# Reshaping a nanobody against Proteophosphoglycan

The target is Proteophosphoglycan from Gammaproteobacteria, possibly a single domain of it.

Target sequence: MNLSELEKLLKNQKQAPVELWNPPYCGEMDMLLKSDGSWWHQGSPILRHNLVKLFSRIIKKESEKYFLVTPVEKFAIQVEDAPFLAIDFQQVEDKQQPNPWLVFETNVGDLVQLNQKHALVLKAAPANSDTQQPYIQVRANLEAKLARSVFYHLVELGEIYQKNNQQRLRVPSGSYWFDLGAIE

Starting nanobody, numbered sequentially rather than by an antibody scheme: QVQLQESGGGLVQAGGSLRLSCAVSGSISSQIKVGWYRQAPGKQREFVASIKGGDKINYRDSVKGRFTISRDNAKNTVYLQMNSLKPEDTAVYYCNAIVFSGGESYSFRSYWGQGTQVTVSS

Here is the predicted structure of the unmutated complex.
Amino acid sequence: MNLSELEKLLKNQKQAPVELWNPPYCGEMDMLLKSDGSWWHQGSPILRHNLVKLFSRIIKKESEKYFLVTPVEKFAIQVEDAPFLAIDFQQVEDKQQPNPWLVFETNVGDLVQLNQKHALVLKAAPANSDTQQPYIQVRANLEAKLARSVFYHLVELGEIYQKNNQQRLRVPSGSYWFDLGAIE
Amino acid sequence: QVQLQESGGGLVQAGGSLRLSCAVSGSISSQIKVGWYRQAPGKQREFVASIKGGDKINYRDSVKGRFTISRDNAKNTVYLQMNSLKPEDTAVYYCNAIVFSGGESYSFRSYWGQGTQVTVSS
Repeated sequence: MNLSELEKLLKNQKQAPVELWNPPYCGEMDMLLKSDGSWWHQGSPILRHNLVKLFSRIIKKESEKYFLVTPVEKFAIQVEDAPFLAIDFQQVEDKQQPNPWLVFETNVGDLVQLNQKHALVLKAAPANSDTQQPYIQVRANLEAKLARSVFYHLVELGEIYQKNNQQRLRVPSGSYWFDLGAIE
Repeated sequence: QVQLQESGGGLVQAGGSLRLSCAVSGSISSQIKVGWYRQAPGKQREFVASIKGGDKINYRDSVKGRFTISRDNAKNTVYLQMNSLKPEDTAVYYCNAIVFSGGESYSFRSYWGQGTQVTVSS
């Protein structure tokens, strides 16, 4: 299936959660989601931002594999790290909270409030098990990797704290605190 | 390497003032913030204040309005002006700098000064 056929299929698609769809597997699509947030089809970048946003709504992750899913077809795609990239965040004041909320923006336009439901976690990246890298939960089991510059700005808001005689950094969002990792 | 040297601690009566200084030297191109922490005997080291870029300032709630952090970029020195001191402010005060590691990792390091004793008598 080419991009034009997929776009036509999705253009008038009424909204439904992809978790409700269980279509047959129809093979691999030559689609690569790179760690820099760019989408590549058949070796060429998809330059139409609206198209990337459209396809981003139908990503499903099953058993560490990624798919684009419609009501009738499921295609395997390749994802280098995470399907989304957090490219910015803002501090949103809330008088009922001791700290501002941190609200992240993804490369595909998601806005995600950092809280207990959408937590920040440090874990090994797929290509490098020796280092911890920061991810946020966007929806279902899909995550966004934090861009390095976004993480650096996040660290600016943090404070050092002691845990089990180890120095670590943490940052607040609302009433919650999130670990940013051990101090070297 | 970043090196931090603190000065300005001492003994002061409650209600008095002290100014702590932290001279920052070494490679500072990747340095992102400087802060003050303190540790009383038998307690965990705790955050007091931090400054980045001269205008991104944070304080521990218990010191807001009494302590002021500032930075002299020409001298690479960070100051902590402590006014209206209370016996509960008694601690060893440490200067800290956070520096991001190079490369593709999301690593960072901190550097600590030797600490300076502040004692507030009643």

All structures and effects of sequence changes described here come from computational prediction, not from measurement.

## 1. F100R

F100, in the binder's CDR3 loop, rests against V155 on a target helix. What happens when arginine takes its place?

The mutant is superior by the score and becomes the reference, the design on which further replacements are made. R100 lies against target Y152, binder I32 gains contact with target Y152 and E156, and the backbone of binder S107 hydrogen-bonds to Y152. A flexible side chain may let the loops settle more closely along the helix.

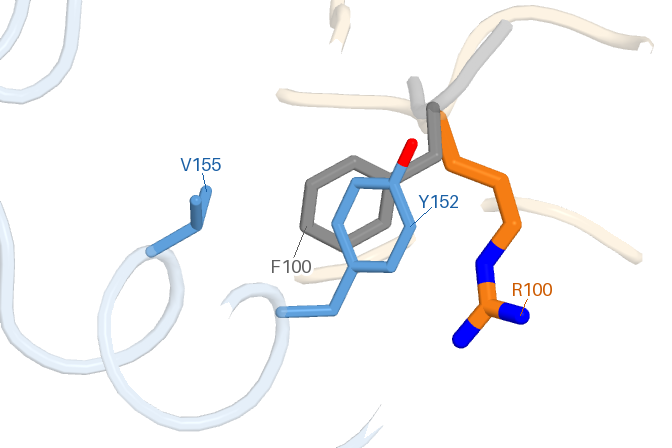
F100R beside target Y152 and V155, with the old side chain gray, the new one orange and the target residues blue. Only one of the repeated predictions is pictured each time, with dashes for its possible hydrogen bonds; a bond that most other predictions lack is treated as absent in the text.

## 2. R100K

Binder R100 now leans on target Y152. How does lysine, also positively charged, compare?

The calculation rates them about equally, and R100 stays. Lysine meets the same tyrosine, suggesting that either long, cationic side chain suits the aromatic ring.

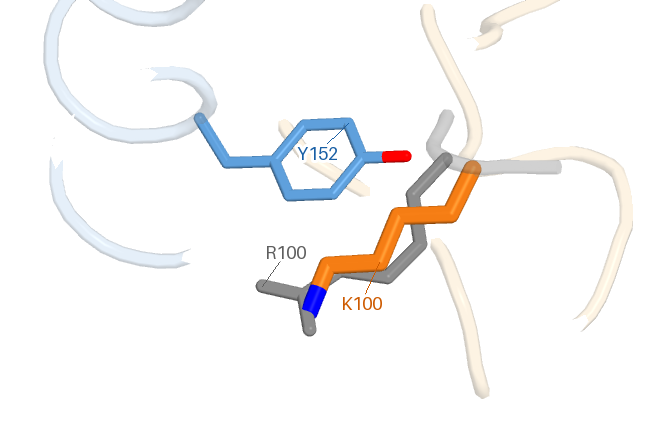
R100K next to target Y152.

## 3. K52R, Y106F and S107N

K52, in the binder's CDR2, forms a salt bridge with target E156. In CDR3, Y106 nestles among target Q133, P134, K145, R148 and F151 and hydrogen-bonds to the L146 backbone, while binder S107 bonds to target Y152 and E184. What do three conservative replacements do together?

They bring a large predicted loss and are dropped. R52 still touches E156 but makes no salt bridge, F106 keeps the packing without the bond to L146, and N107 lets go of E184. Losing several polar contacts at once may be the cause, though no single replacement can be blamed.

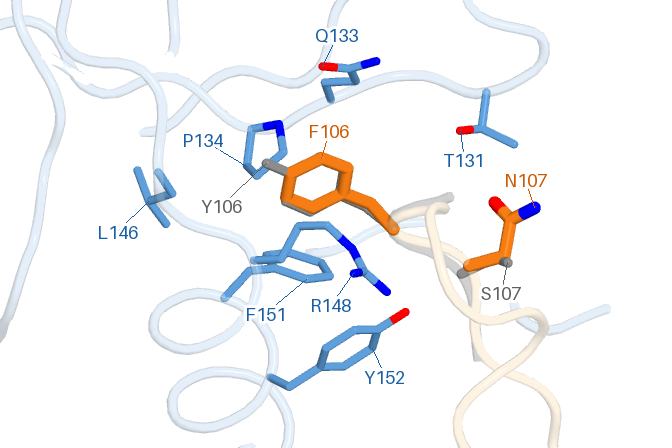
Y106F and S107N among target residues including Q133, L146, R148, F151 and Y152.

## 4. F108V

F108, in the binder's CDR3, covers a mostly hydrophobic target patch of F151, V155, L169, L180, G181 and I183, and its backbone pairs with that of target E184. How does the smaller valine fare?

Valine is favored by the calculation and joins the reference. It packs against target Y152 and V155 and keeps the backbone pairing, although binder S107 loses its bond to Y152. The contacts alone do not explain the gain; perhaps a compact side chain fits beside the helix with less strain.

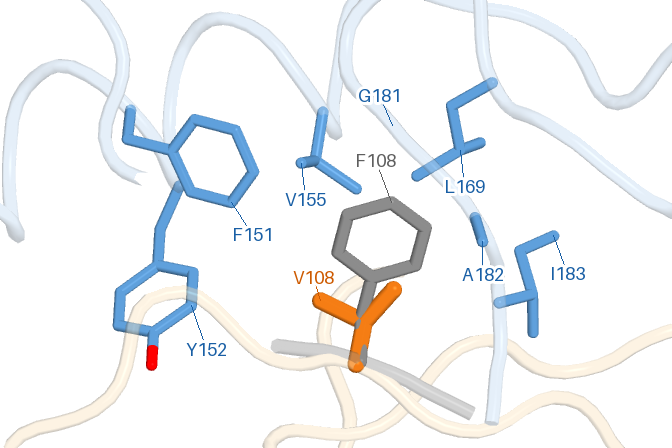
F108V with target residues including F151, Y152, V155, L169 and I183.

## 5. K56G

K56, in the binder's CDR2, makes another salt bridge to target E156. What follows if its side chain is removed?

The prediction hardly moves, and K56 is retained. Glycine has no lasting contact with the target, so this bridge appears dispensable, possibly because binder K52 already pairs with the same glutamate.

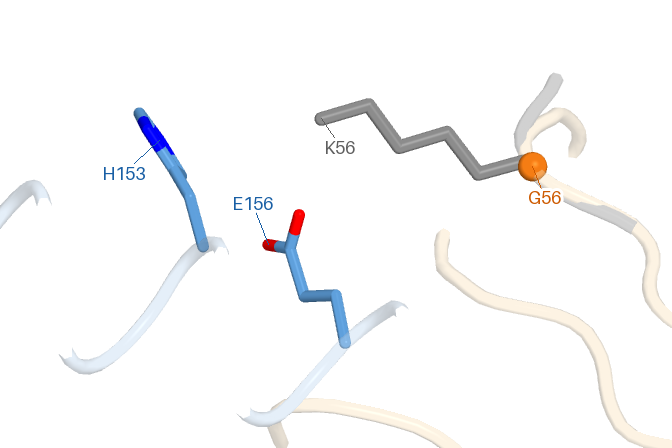
K56G near target H153 and E156.

## 6. G103R

G103, in the binder's CDR3, only grazes target R148. What is the effect of a long, charged side chain here?

There is no clear predicted gain or loss, so the reference stands. R103 finds no stable partner and probably points into solvent.

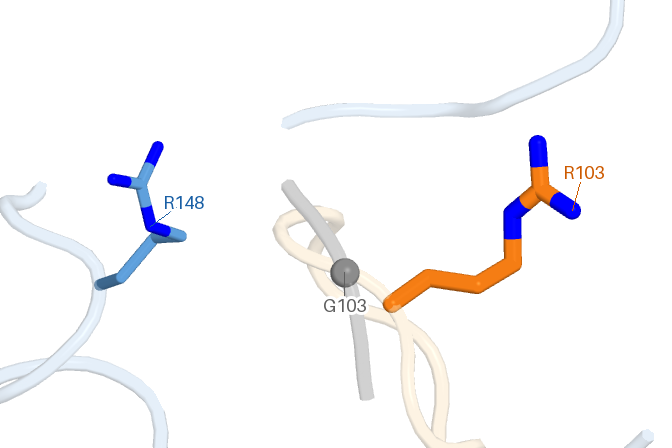
G103R near target R148.

## 7. S110Q

S110, late in the binder's CDR3, sits against target I183. How does the longer glutamine compare?

This mutant is inferior by the score and is set aside. Q110 keeps I183 and adds a hydrogen bond to target Q167, and binder R109 gains packing against target E184. Elsewhere, however, the binder's framework loses Y37's bond to target I160 and F47's contact with target E159, while binder K52 trades its salt bridge for a bond to the E156 backbone. The added bulk seems to nudge the binder out of position.

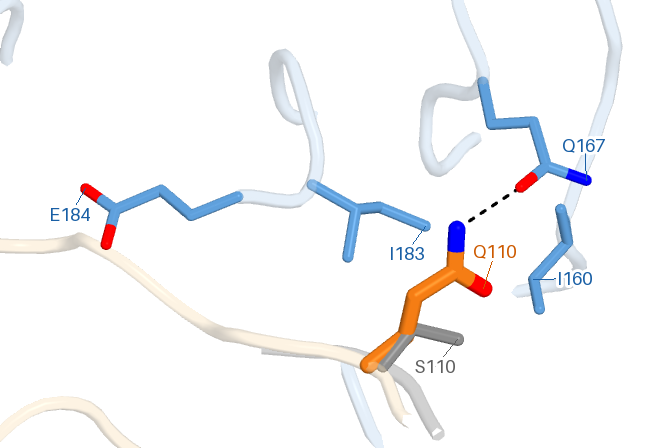
S110Q among target I160, Q167, I183 and E184.

## 8. I32L

I32, in the binder's CDR1, touches target Y152, V155 and E156. Does it matter where its side chain branches?

By the score it matters little, and I32 remains. Leucine makes no consistent target contact, but binder S107 recovers its backbone bond to Y152, which may compensate.

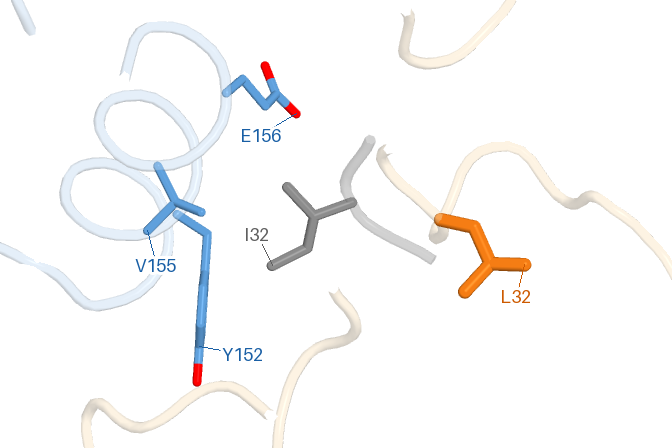
I32L beside target Y152, V155 and E156.

## 9. I32R, N96S and R109P

Binder I32 lies along target Y152, V155 and E156. In CDR3, N96 brushes target I160 and R109 forms a salt bridge with target E184. What happens when all three change?

The calculation strongly disfavors the mutant, which is discarded. It cannot be placed reliably on the target, so there are no new contacts to interpret. Proline might distort the backbone next to binder V108, or R32 might crowd the helix, but the effects cannot be separated.

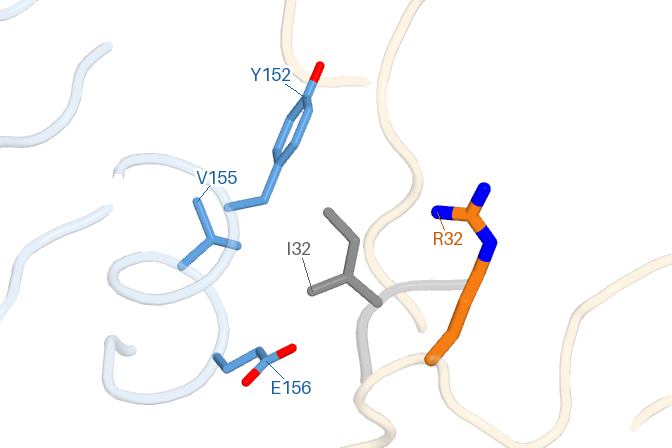
I32R with target Y152, V155 and E156, the mutant being laid onto the earlier design's pose.

## 10. G103N and S107T

Binder G103 is just within reach of target R148, and binder S107 packs against and hydrogen-bonds to target E184. What comes of enlarging both a little?

The result is about level with the reference, and neither replacement is kept. T107 preserves both E184 contacts, as its hydroxyl would suggest. A backbone bond to R148 passes from binder E104 to N103, probably an even exchange.

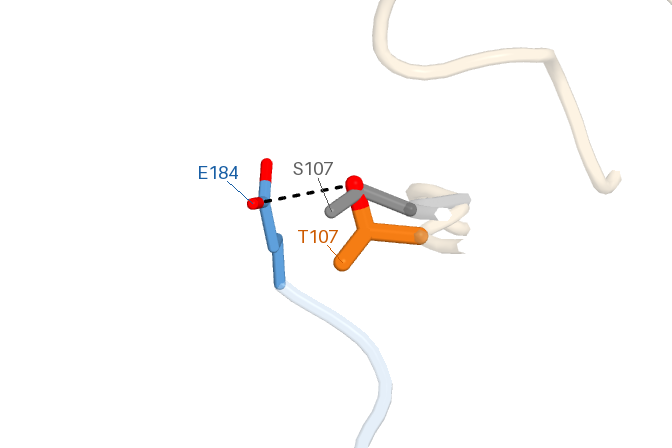
S107T next to target E184.

## 11. E104V

E104, in the binder's CDR3, holds target R148 through a salt bridge, packing and a backbone hydrogen bond. How does uncharged valine do?

The calculation shows no real preference, leaving E104 in place. V104 merely skims target T131 and Y152, while binder S107 regains its bond to Y152 and loses its packing against E184. The salt bridge may be worth little because water competes for exposed charges.

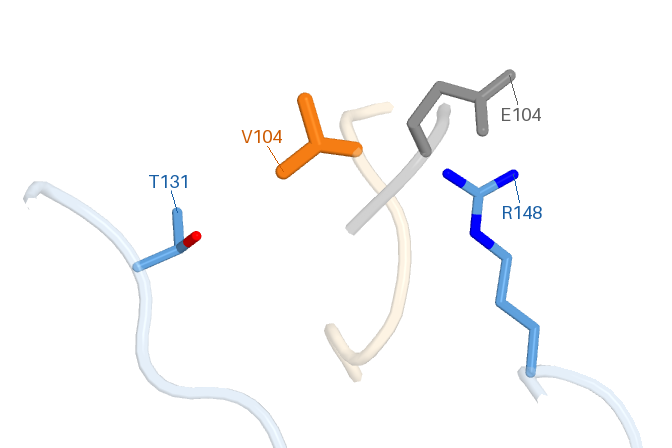
E104V with target T131 and R148.

## 12. S105W and Y106V

The backbone of binder S105 bonds to target Y152. Its neighbour Y106 contacts target Q133, P134, R148 and F151 and bonds to the L146 backbone. What if the aromatic bulk moves one position earlier?

The predicted effect is negligible, and the reference is unchanged. W105 reaches target A125, A127, N128 and Q133. V106 packs against P134, R148, F151 and Y152, with a backbone bond to Q133. Either the tyrosine is dispensable or the new contacts make up for it.

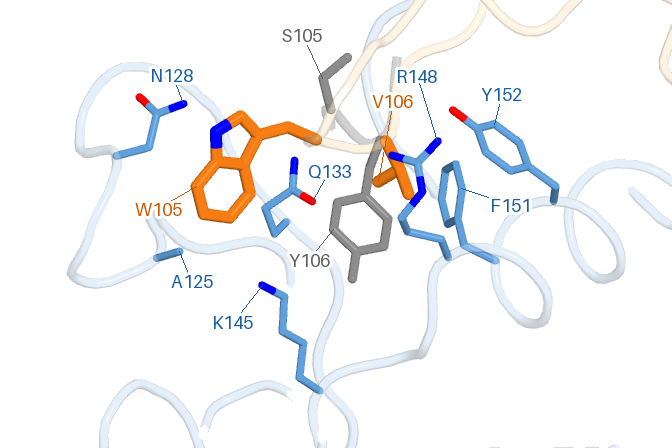
S105W and Y106V among target residues including A125, N128, Q133, R148 and F151.

## 13. N58Q

N58, in the binder's CDR2, makes only glancing contact with target E156 and L157. What does an extra methylene group do?

The mutant roughly ties with the reference and is not adopted. Q58 packs against L157 and hydrogen-bonds to its backbone, but ordering a longer side chain may cost as much as the bond returns.

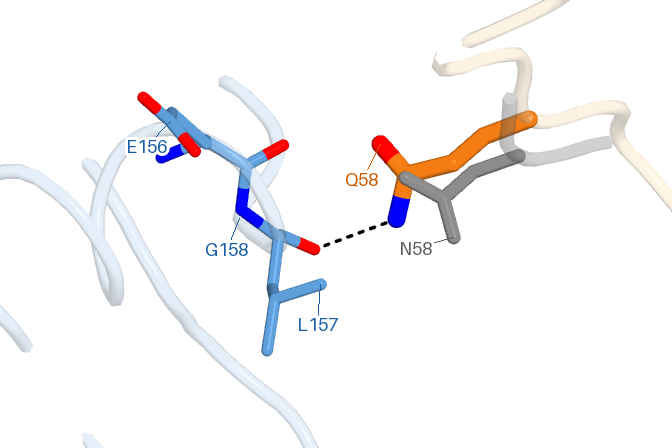
N58Q beside target E156, L157 and G158.

## 14. S107E

Binder S107 hydrogen-bonds to target E184 and rests against it. How does a glutamate fare in its place?

It is neither favored nor disfavored to any clear degree, so serine stays. E107 leaves E184, plausibly through charge repulsion, and lightly touches target T131 and Y152. Binder S101 also loses its bond to E184, and V108 its contact with target V155. The contacts do not explain why so little changes.

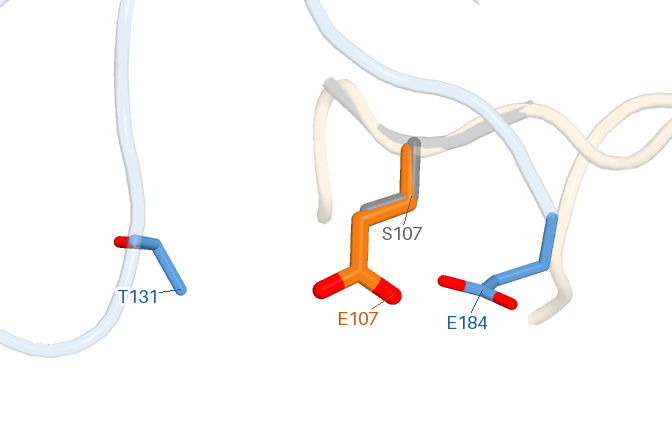
S107E with target T131 and E184.

## 15. R100P and E104V

Binder R100 lies against target Y152, and binder E104 pairs with target R148. What happens when both charges give way to nonpolar residues?

The score is much the same, and both replacements are left behind. P100 still meets Y152, which V104 only brushes. Binder I32 loses its helix contacts, while binder S105 engages R148 and Y106 gains a backbone bond to Y152. These shifts may cancel, and a charge at position 100 appears not to be essential.

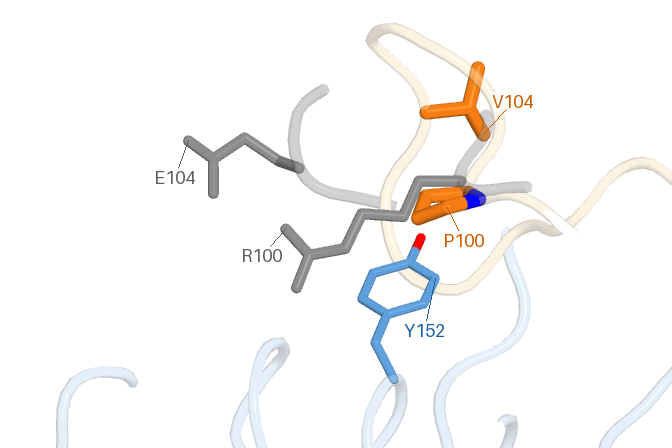
R100P and E104V near target Y152, with the old binder laid onto the new pose.

## 16. G103W

Binder G103 still sits at the fringe of target R148. What does the largest side chain do here?

Tryptophan makes little predicted difference, and glycine is kept. W103 scarcely reaches R148, although binder G102 gains a backbone bond to target Y152. With arginine and asparagine also tolerated, this position probably faces away from the interface.

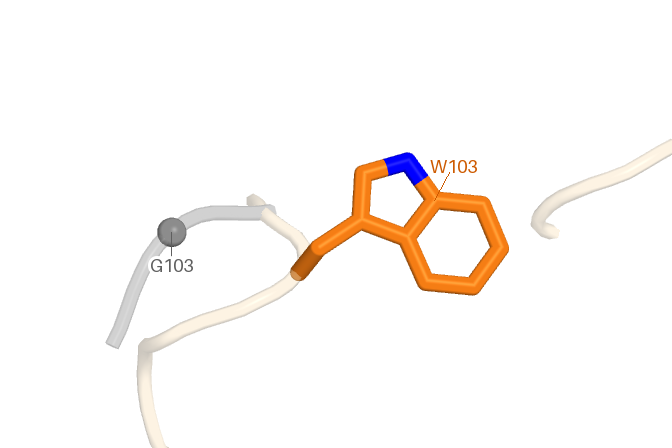
G103W with the old binder laid onto the new pose and no target residue close enough to draw.

## 17. S105P, S107R and S110A

Three CDR3 serines of the binder change together: S105 bonds through its backbone to target Y152, S107 bonds to target E184, and S110 touches target I183. What is the combined effect?

The combination gives a predicted gain and becomes the reference. P105 packs against target R148, R107 forms a salt bridge with E184 and touches target T131, and A110 keeps I183. Binder Y106 adds contacts with target A147 and Y152, while E104 loses its backbone bond to R148. A stiffer loop, a complementary charge and a small nonpolar side chain could each contribute, but none is tested alone.

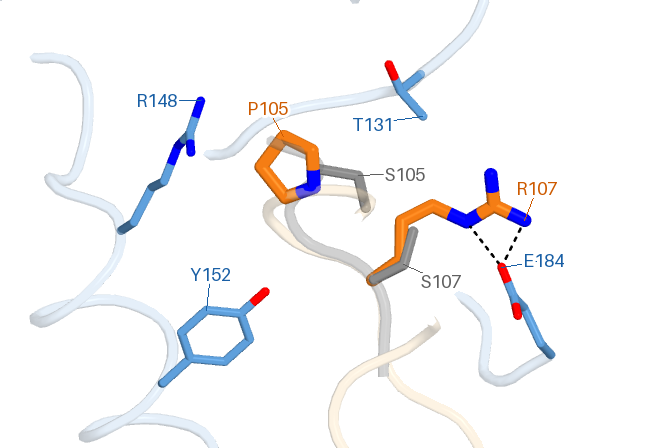
S105P and S107R with target T131, R148, Y152 and E184.

## 18. I98L and Y106P

I98, early in the binder's CDR3, rests on target I160. Binder Y106 spreads across target Q133, P134, K145, A147, R148 and F151, with hydrogen bonds to L146 and Y152. How do leucine and proline compare?

The pair is superior by the score and is carried forward. L98 stays on I160, and P106 occupies a smaller patch of R148, F151 and Y152. New backbone bonds link binder S101 to Y152 and binder G102 and G103 to R148, although binder K56 loses its salt bridge and P105 leaves R148. Consecutive prolines may shape the loop to present its backbone to the helix, but leucine's share is unknown.

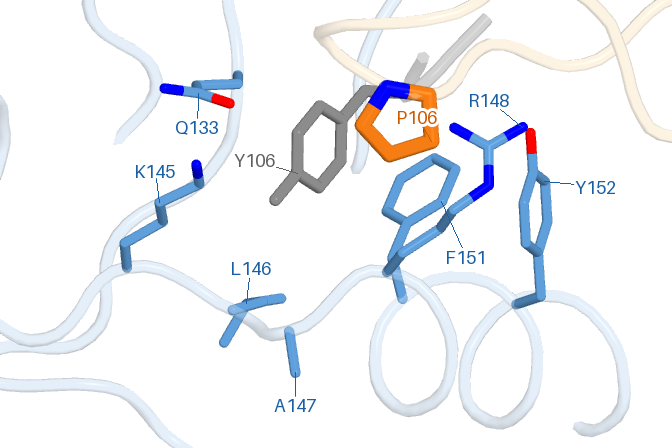
Y106P among target residues including Q133, K145, L146, R148, F151 and Y152.

## What the predictions favor against this target

The best design carries I98L, F100R, S105P, Y106P, S107R, F108V and S110A. It is far superior to the starting nanobody by the score, and its interface is modelled with confidence.

Final sequence: QVQLQESGGGLVQAGGSLRLSCAVSGSISSQIKVGWYRQAPGKQREFVASIKGGDKINYRDSVKGRFTISRDNAKNTVYLQMNSLKPEDTAVYYCNALVRSGGEPPRVRAYWGQGTQVTVSS

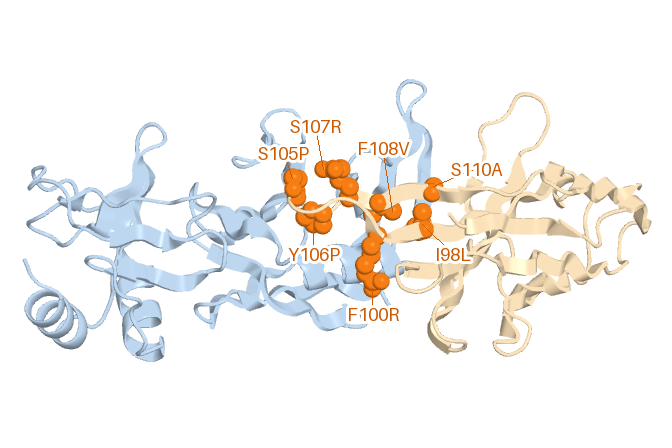
The whole final complex, with the target pale blue, the binder pale orange and side chains that differ from the start as orange spheres.

The predictions favor a CDR3 that follows the target helix at R148, F151, Y152 and V155. Compact nonpolar residues at binder positions 106 and 108 and backbone hydrogen bonds from the loop suit this surface, as does arginine or lysine at 100. All three starting aromatics at these positions are gone, so a wider footprint need not mean stronger predicted binding.

Around this core, the favored design meets the target's acidic residues with positive side chains: binder K52 at E156, and binder R107 and R109 at E184. Binder K33 bonds to the target backbone at E156 and G158. Aromatic and aliphatic binder residues Y37, L98 and W112 surround target I160, with binder F47 against target E159, though K33 and these framework residues are never varied.

Binder positions 56, 58, 103 and 104 tolerate the replacements tried but offer no predicted gain. The calculation favors keeping position 110 small, and argues against buying one hydrogen bond at the expense of the framework contacts. K52R and R109P also deserve caution, since each removes a salt bridge, although their large predicted losses come only in combination with other replacements.